Q: What is the target, and where does the binder sit?

A: It is a DUF4398 domain-containing protein from unclassified Betaproteobacteria, possibly just one domain of it. An antibody Fv sits against a mostly helical surface. Structures and binding outcomes here all come from computation rather than measurement.

Q: The target sequence is: MISIFRRLTFIFLISQLTTISAFGQSDIQNRAESALAEARSLNEKARIGGARWIIAEEHLLAAEELVSNQLYSDGLETANKAIHFFTLGLKQKKEPLYEHR

The starting Fv is: VH: DVQLQESGPSLVKPSQTLSLTCSVTGDSITSGAWSWIRKFPGNRLEYMGYVLDSGNTYYNPSLKSRISITRDTSKNQYYLDLNSVTTEDTATYYCANNNKNYWGQGTLVTVSA VL: DIVLTQSPATLSVTPGNSVSLSCRASQSVENMFHWYQQKSHESPRLLIKYVSILESGIPSRFSGSGSGTDFTLSINSVETEDFGMYFCQQRKSLPATFGGGTKLEIK

This is the structural model for those sequences.
Amino acid sequence: MISIFRRLTFIFLISQLTTISAFGQSDIQNRAESALAEARSLNEKARIGGARWIIAEEHLLAAEELVSNQLYSDGLETANKAIHFFTLGLKQKKEPLYEHR
Amino acid sequence: DVQLQESGPSLVKPSQTLSLTCSVTGDSITSGAWSWIRKFPGNRLEYMGYVLDSGNTYYNPSLKSRISITRDTSKNQYYLDLNSVTTEDTATYYCANNNKNYWGQGTLVTVSA
Amino acid sequence: DIVLTQSPATLSVTPGNSVSLSCRASQSVENMFHWYQQKSHESPRLLIKYVSILESGIPSRFSGSGSGTDFTLSINSVETEDFGMYFCQQRKSLPATFGGGTKLEIK
Repeated sequence: MISIFRRLTFIFLISQLTTISAFGQSDIQNRAESALAEARSLNEKARIGGARWIIAEEHLLAAEELVSNQLYSDGLETANKAIHFFTLGLKQKKEPLYEHR
Repeated sequence: DVQLQESGPSLVKPSQTLSLTCSVTGDSITSGAWSWIRKFPGNRLEYMGYVLDSGNTYYNPSLKSRISITRDTSKNQYYLDLNSVTTEDTATYYCANNNKNYWGQGTLVTVSA
Repeated sequence: DIVLTQSPATLSVTPGNSVSLSCRASQSVENMFHWYQQKSHESPRLLIKYVSILESGIPSRFSGSGSGTDFTLSINSVETEDFGMYFCQQRKSLPATFGGGTKLEIK
């Protein structure tokens, strides 16, 4: 009884410590994951519209790797750059001045 | 299991056009960016250009009007044409997709009279 | 173009010792920076992507660090299979560019 309770408490405390660490990162993690989701949506629009730049794709791939490795601040910054480059590609396709690839 | 294989002549005369083929198996060239990269004697690497899944191309400004990259999606092949070559174009030529970490084995092309 | 300057050009090392290779960019490449190894008669092999992320299948004795313009590849306890050329690459700006390479050779 006491031994099982202490093990469950220990498992719970480890879970709480993991959760507390995640809460300490929850804002930056949530923002990074949200930016990544937006970048993925723009990637699909750019793919369908024939407006996808290699630089935009490279930034999205980088953001995926950074976030999956829990580097959330770098992941967020990189995802925002992917969003920017996808947006430029889509804008240039609608209002072409010259090829920027 | 993805494989990229370069093919073409190993010797080209100055002023001629260097033409290479990259044959791709295990993935479609209609997905991603497909590149040509060359390595000069002395180990300098140069990113020459790529063709996108849309068919649009990017060329390194250093190669400007001399380079053309095309593809044949029915054969799953893409091509390099480099016009007006000189001995300074002697290099090992690689086809590659850096985003997917694919590299061909490379082919040495010598430009010599 | 972004110029990547690698140093030293050649690094002689006895197996079992540790080494560091330097790559400096002419302007910030942020985290869009990669390390490749190339042995004689082989294609380049990706070691480290995005500054510090080890590519699958690469031994853990390889590591990468740095930011912005100053980057380091470290090899802890060099093994005989590690000798060859090492290149850095940036893909932040077009055209993508490579460093001039560092040759790692047996002392």

How are residues named?

A: H: and L: mark the heavy and light chains, each numbered sequentially rather than by an antibody scheme. Unprefixed residues are the target's. Each variant is built on the current lead and compared with it.

Q: What does H:Leu52→Phe + L:Met32→Glu do?

A: H:Leu52, in CDR-H2, grazes Arg52 and Ile54; L:Met32, in CDR-L1, rests on Glu58, His59 and Ala62. The modelled interface deteriorates sharply, with no reliable placement. Glutamate near Glu58 may be repelled.

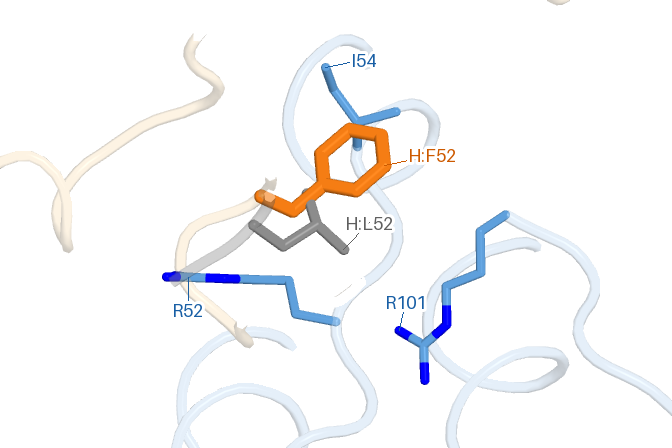
H:Leu52→Phe overlaid on the earlier pose near Arg52 and Ile54, with old side chains gray, new ones orange and target residues blue. Only one of the repeated predictions is pictured each time, with dashes for its possible hydrogen bonds; the text goes by what most predictions agree on, which may be fewer bonds.

Q: And H:Asn99→Ile + L:Tyr50→Met?

A: H:Asn99 of CDR-H3 touches Leu61, while L:Tyr50 of CDR-L2 covers Ala62 and Glu65. Predicted affinity is lower, and the docking becomes uncertain. Methionine may poorly replace a flat ring against the helix, though either change could be responsible.

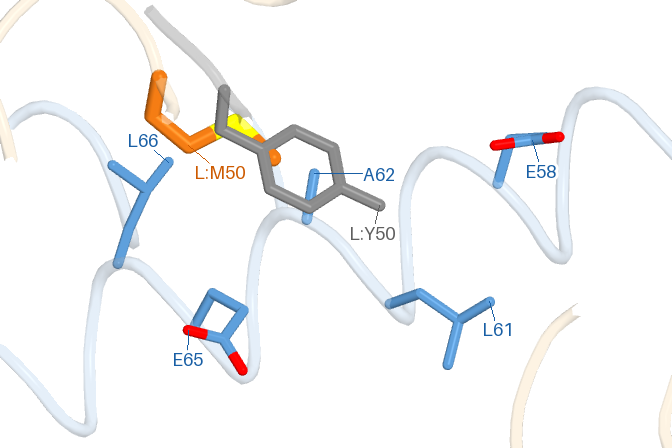
L:Tyr50→Met with Leu61, Ala62 and Glu65.

Q: What about L:Met32→Ile + L:Ile53→Val?

A: L:Met32 meets the Glu58 patch, and L:Ile53 in CDR-L2 lies against Glu65 and Asn69. The pair is predicted to be deleterious. L:Ile32 makes no lasting contact, L:Val53 touches Leu71 instead, and L:Lys49 stops packing against Glu65. The shorter side chains probably let the binder shift.

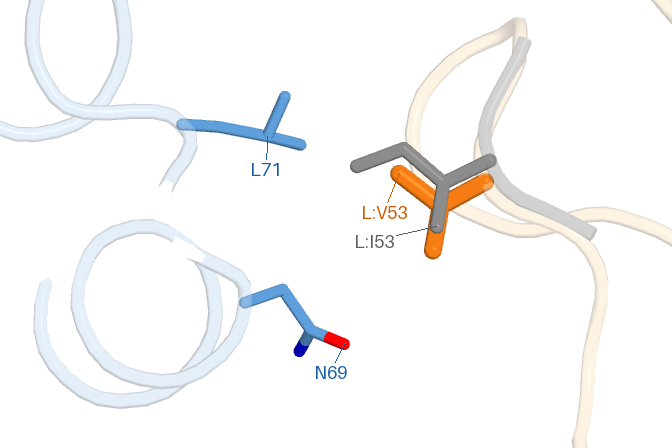
L:Ile53→Val near Asn69 and Leu71, with the old binder overlaid on the new pose.

Q: How does L:Lys49→Arg + L:Leu94→Gly fare?

A: The framework residue L:Lys49 forms a salt bridge with Glu65, and L:Leu94 in CDR-L3 contacts Ile54 and Ile55. The modelled interface deteriorates, leaving no dependable pose. Arginine keeps the charge but changes its shape, and glycine may loosen the loop.

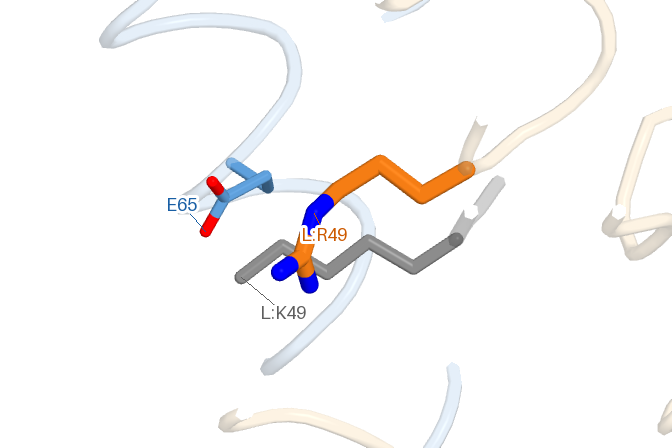
L:Lys49→Arg beside Glu65.

Q: And combining L:Met32→Glu + L:Leu94→Gly?

A: These replace the side chains on the Glu58 patch and the two isoleucines. Predicted affinity is much lower, and no clear arrangement emerges. Both variants containing L:Glu32 fall steeply, consistent with charge repulsion.

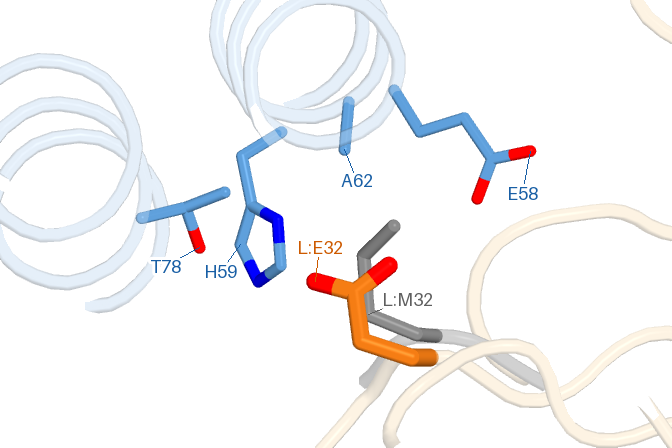
L:Met32→Glu overlaid on the earlier pose near Glu58, His59 and Ala62.

Q: What of L:Met32→Thr + L:Leu94→Phe?

A: The same two contacts are involved, and the result is predicted to be strongly deleterious. The binder finds no settled position. Threonine may lack methionine's reach, or phenylalanine may crowd the isoleucines.

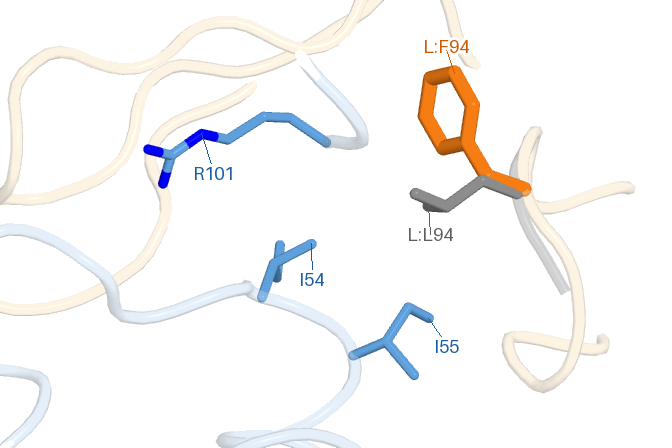
L:Leu94→Phe overlaid on the earlier pose near Ile54 and Ile55.

Q: What happens with H:Asp53→Gln + L:Ile53→His?

A: H:Asp53 in CDR-H2 pairs with Arg52, and L:Ile53 touches Glu65 and Asn69. The modelled interface deteriorates greatly, and its geometry is unresolved. Neutral glutamine cannot keep the salt bridge, a plausible cause.

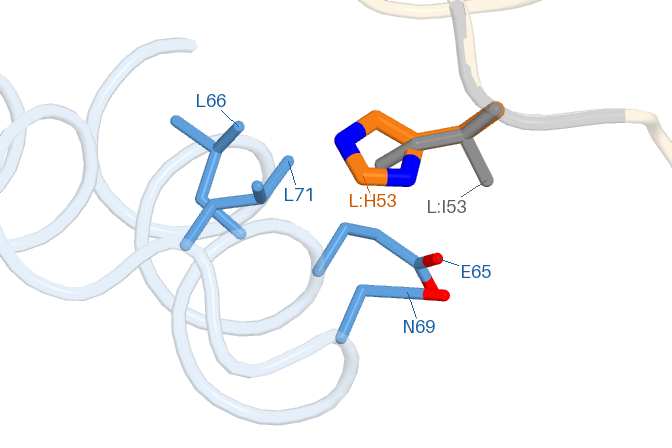
L:Ile53→His overlaid on the earlier pose near Glu65 and Asn69.

Q: And H:Leu52→Lys + L:Tyr50→Asp?

A: The leucine brushes Arg52 and Ile54; the tyrosine covers Ala62 and Glu65. Predicted affinity is far lower, without a trustworthy pose. Each change could bring like charges together: lysine by Arg52, aspartate by Glu65.

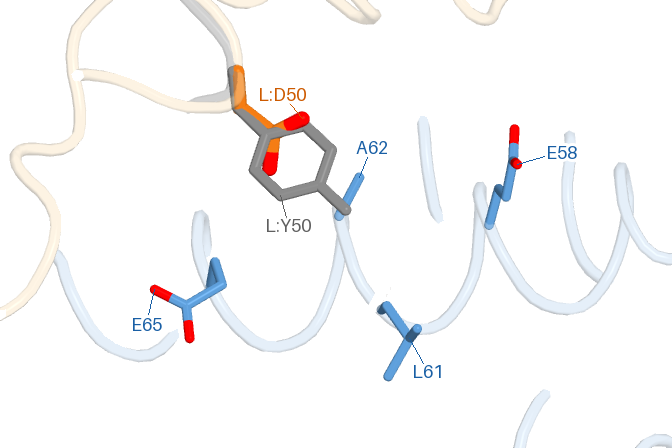
L:Tyr50→Asp overlaid on the earlier pose near Ala62 and Glu65.

Q: What about H:Leu52→Ile + L:Glu30→Asp?

A: H:Leu52 makes only glancing contact, while L:Glu30 in CDR-L1 lies against Lys81 and forms a salt bridge with it. The modelled interface improves, and this becomes the current lead. H:Ile52 just brushes Arg52, and L:Asp30 keeps the bridge. A shorter acid may hold it with less flexibility, but the contacts do not really explain the gain.

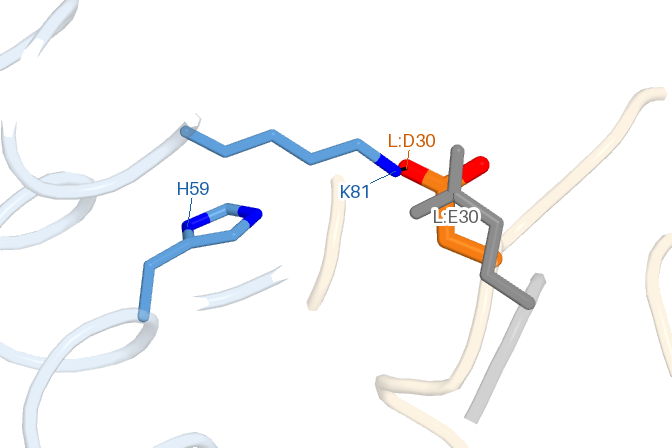
L:Glu30→Asp with His59 and Lys81.

Q: How does H:Tyr58→Glu + L:Lys49→Arg do?

A: H:Tyr58 in CDR-H2 skims Arg101, and L:Lys49 bridges to Glu65. The pair is predicted to be highly deleterious. H:Glu58 finds no stable partner, L:Arg49 only grazes Glu65, and L:Ile53 loses a contact with Leu66. Arginine apparently cannot reproduce the lysine's bridge.

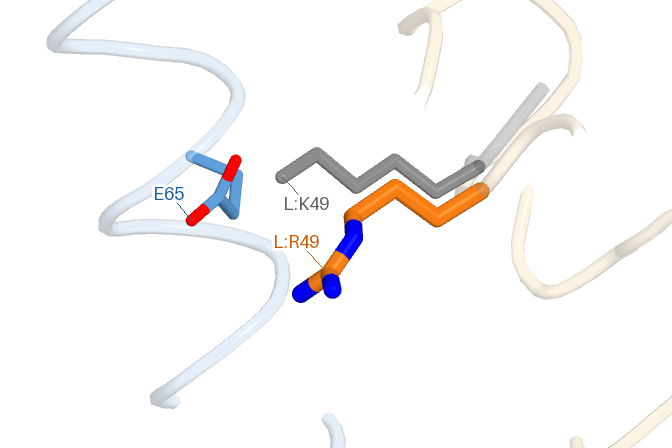
L:Lys49→Arg beside Glu65.

Q: And L:Asn31→Asp + L:Arg91→Glu?

A: In the current lead, L:Asn31 of CDR-L1 lightly touches Leu66, Asp74 and Thr78, while L:Arg91 of CDR-L3 forms a salt bridge with Glu58. Predicted affinity is much lower, and placement is uncertain. The new acids likely face repulsion from Asp74 and Glu58.

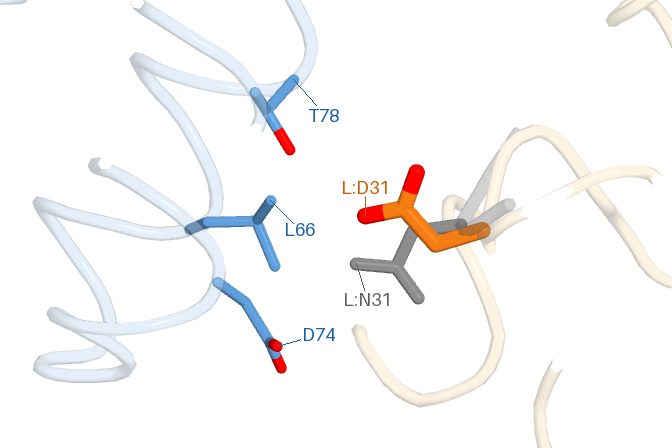
L:Asn31→Asp overlaid on the earlier pose near Leu66, Asp74 and Thr78.

Q: What does H:Ile52→Tyr + L:Leu94→Asn do?

A: H:Ile52 hardly reaches Arg52, and L:Leu94 now rests on Ile55. The modelled interface improves greatly, making this the current lead. H:Tyr52 hydrogen-bonds to Arg52 and Glu57 and lies against both, as well as Trp53 and Ile54. L:Asn94 merely grazes Ile54, and L:Tyr50 gains contact with Leu61. The tyrosine probably contributes most, filling underused space with a ring and a polar tip, although it is not tested alone.

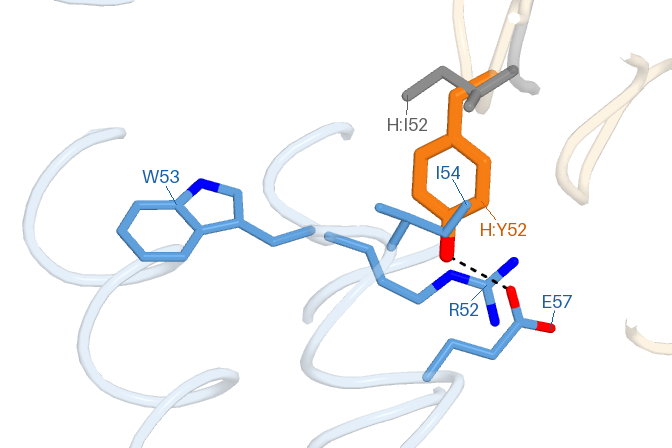
H:Ile52→Tyr with Arg52, Trp53, Ile54 and Glu57.

Q: What about H:Asn99→Leu + L:Ile53→Thr?

A: H:Asn99 touches Glu58 and Leu61; L:Ile53 touches Glu65, Leu66 and Asn69. The pair is predicted to be neutral, so the current lead stays. H:Leu99 additionally reaches Ile54 and Glu57, and L:Thr53 hydrogen-bonds to Glu65 and Asn69. L:Tyr50 and L:Arg91 gain contacts with Glu58, but the L:Asp30 bridge to Lys81 disappears. Gains and losses seem to cancel.

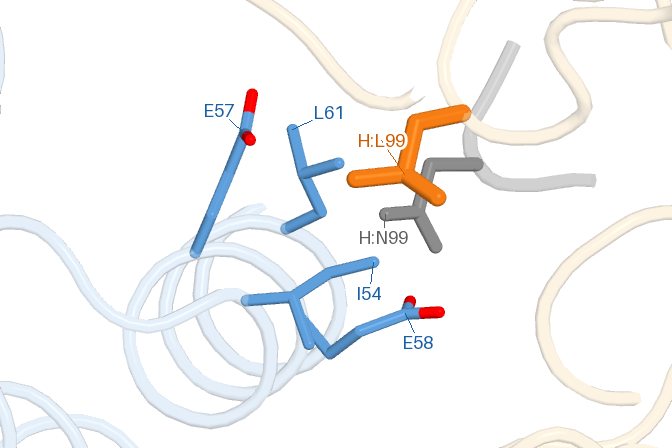
H:Asn99→Leu with Ile54, Glu57, Glu58 and Leu61.

Q: And H:Tyr50→Phe + L:Tyr50→Asn?

A: H:Tyr50 in CDR-H2 rests on Ile54, and L:Tyr50 spans Leu61, Ala62 and Glu65. The modelled interface deteriorates severely, with no convincing pose. Losing the whole light-chain ring seems a likelier cause than losing the heavy-chain hydroxyl.

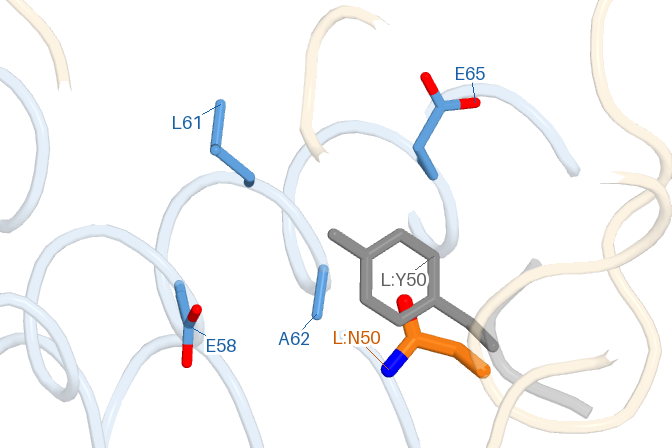
L:Tyr50→Asn overlaid on the earlier pose near Leu61, Ala62 and Glu65.

Q: How does H:Tyr52→Phe + H:Asn56→Ser fare?

A: H:Tyr52 hydrogen-bonds to Arg52 and Glu57, while nearby H:Asn56 has no regular target contact. Predicted affinity is far lower. H:Phe52 ends up against Leu71, H:Ser56 remains unengaged, and L:Arg91 loses its bridge to Glu58. This suggests the hydroxyl anchors the pose, though the serine could affect loop shape.

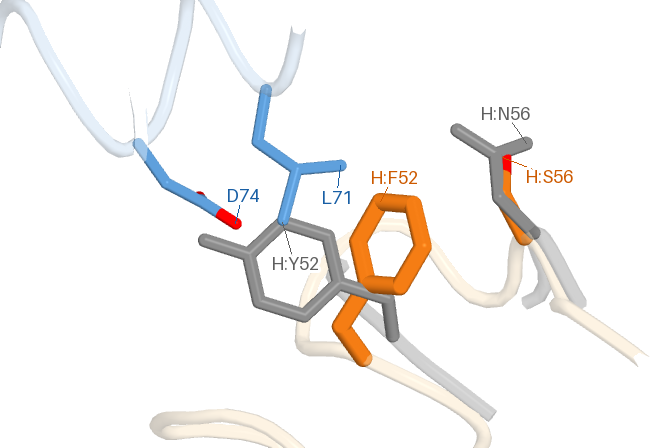
H:Tyr52→Phe + H:Asn56→Ser near Leu71 and Asp74, with the old binder overlaid on the new pose.

Q: What of H:Asp53→Ser + L:Ile53→Gln?

A: H:Asp53 lies against Arg52 in a salt bridge, and L:Ile53 meets Glu65, Leu66 and Asn69. This is predicted to be strongly deleterious, and the docking is ill-defined. Again the acid facing Arg52 is gone, but both variants removing it also alter L:Ile53, so the cause is ambiguous.

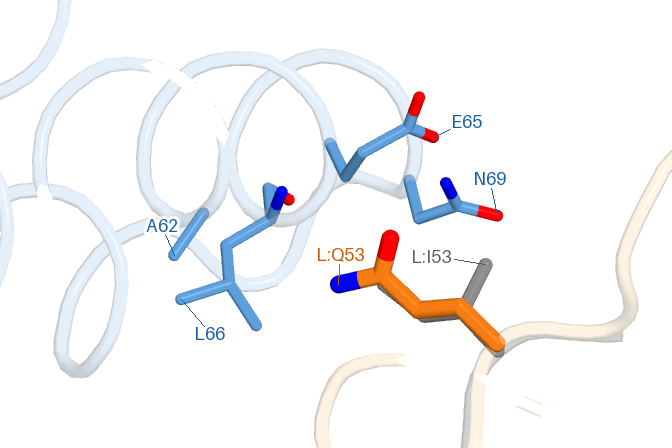
L:Ile53→Gln overlaid on the earlier pose near Glu65, Leu66 and Asn69.

Q: Which design is best overall?

A: The one carrying H:Leu52→Tyr + L:Glu30→Asp + L:Leu94→Asn. Its modelled interface is confidently placed, and its predicted affinity is much higher than at the start.

Its sequence is: VH: DVQLQESGPSLVKPSQTLSLTCSVTGDSITSGAWSWIRKFPGNRLEYMGYVYDSGNTYYNPSLKSRISITRDTSKNQYYLDLNSVTTEDTATYYCANNNKNYWGQGTLVTVSA VL: DIVLTQSPATLSVTPGNSVSLSCRASQSVDNMFHWYQQKSHESPRLLIKYVSILESGIPSRFSGSGSGTDFTLSINSVETEDFGMYFCQQRKSNPATFGGGTKLEIK

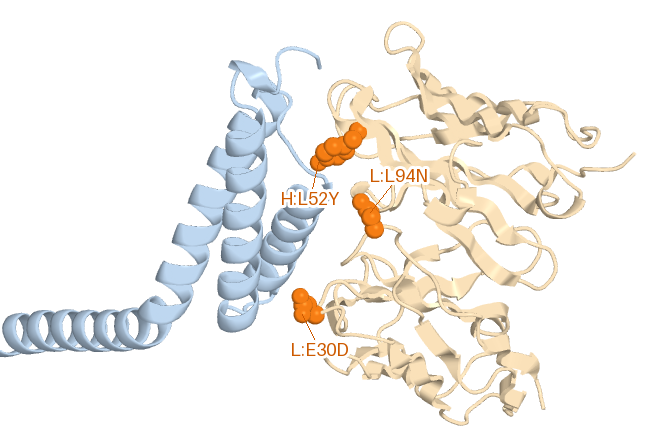
The final complex, with the target pale blue, the binder pale orange and side chains differing from the start as orange spheres.

Q: What does this target want from a binder?

A: The predictions favor a ring with a hydroxyl at H:52, reaching Arg52 and Glu57, and complementary charges along the site: H:Asp53 for Arg52, L:Asp30 for Lys81, L:Lys49 for Glu65 and L:Arg91 for Glu58. Between these, they favor the long, uncharged L:Met32 and the aromatic L:Tyr50 against the helix, with H:Tyr50 on Ile54.

There appears to be room for asparagine at L:94, and for leucine at H:99 together with threonine at L:53. The predictions disfavor acids facing Glu58, Glu65 or Asp74, shorter side chains at L:32, and even the similar-looking arginine at L:49 or phenylalanine at H:52. Since all changes come in pairs, each single-position preference remains an inference.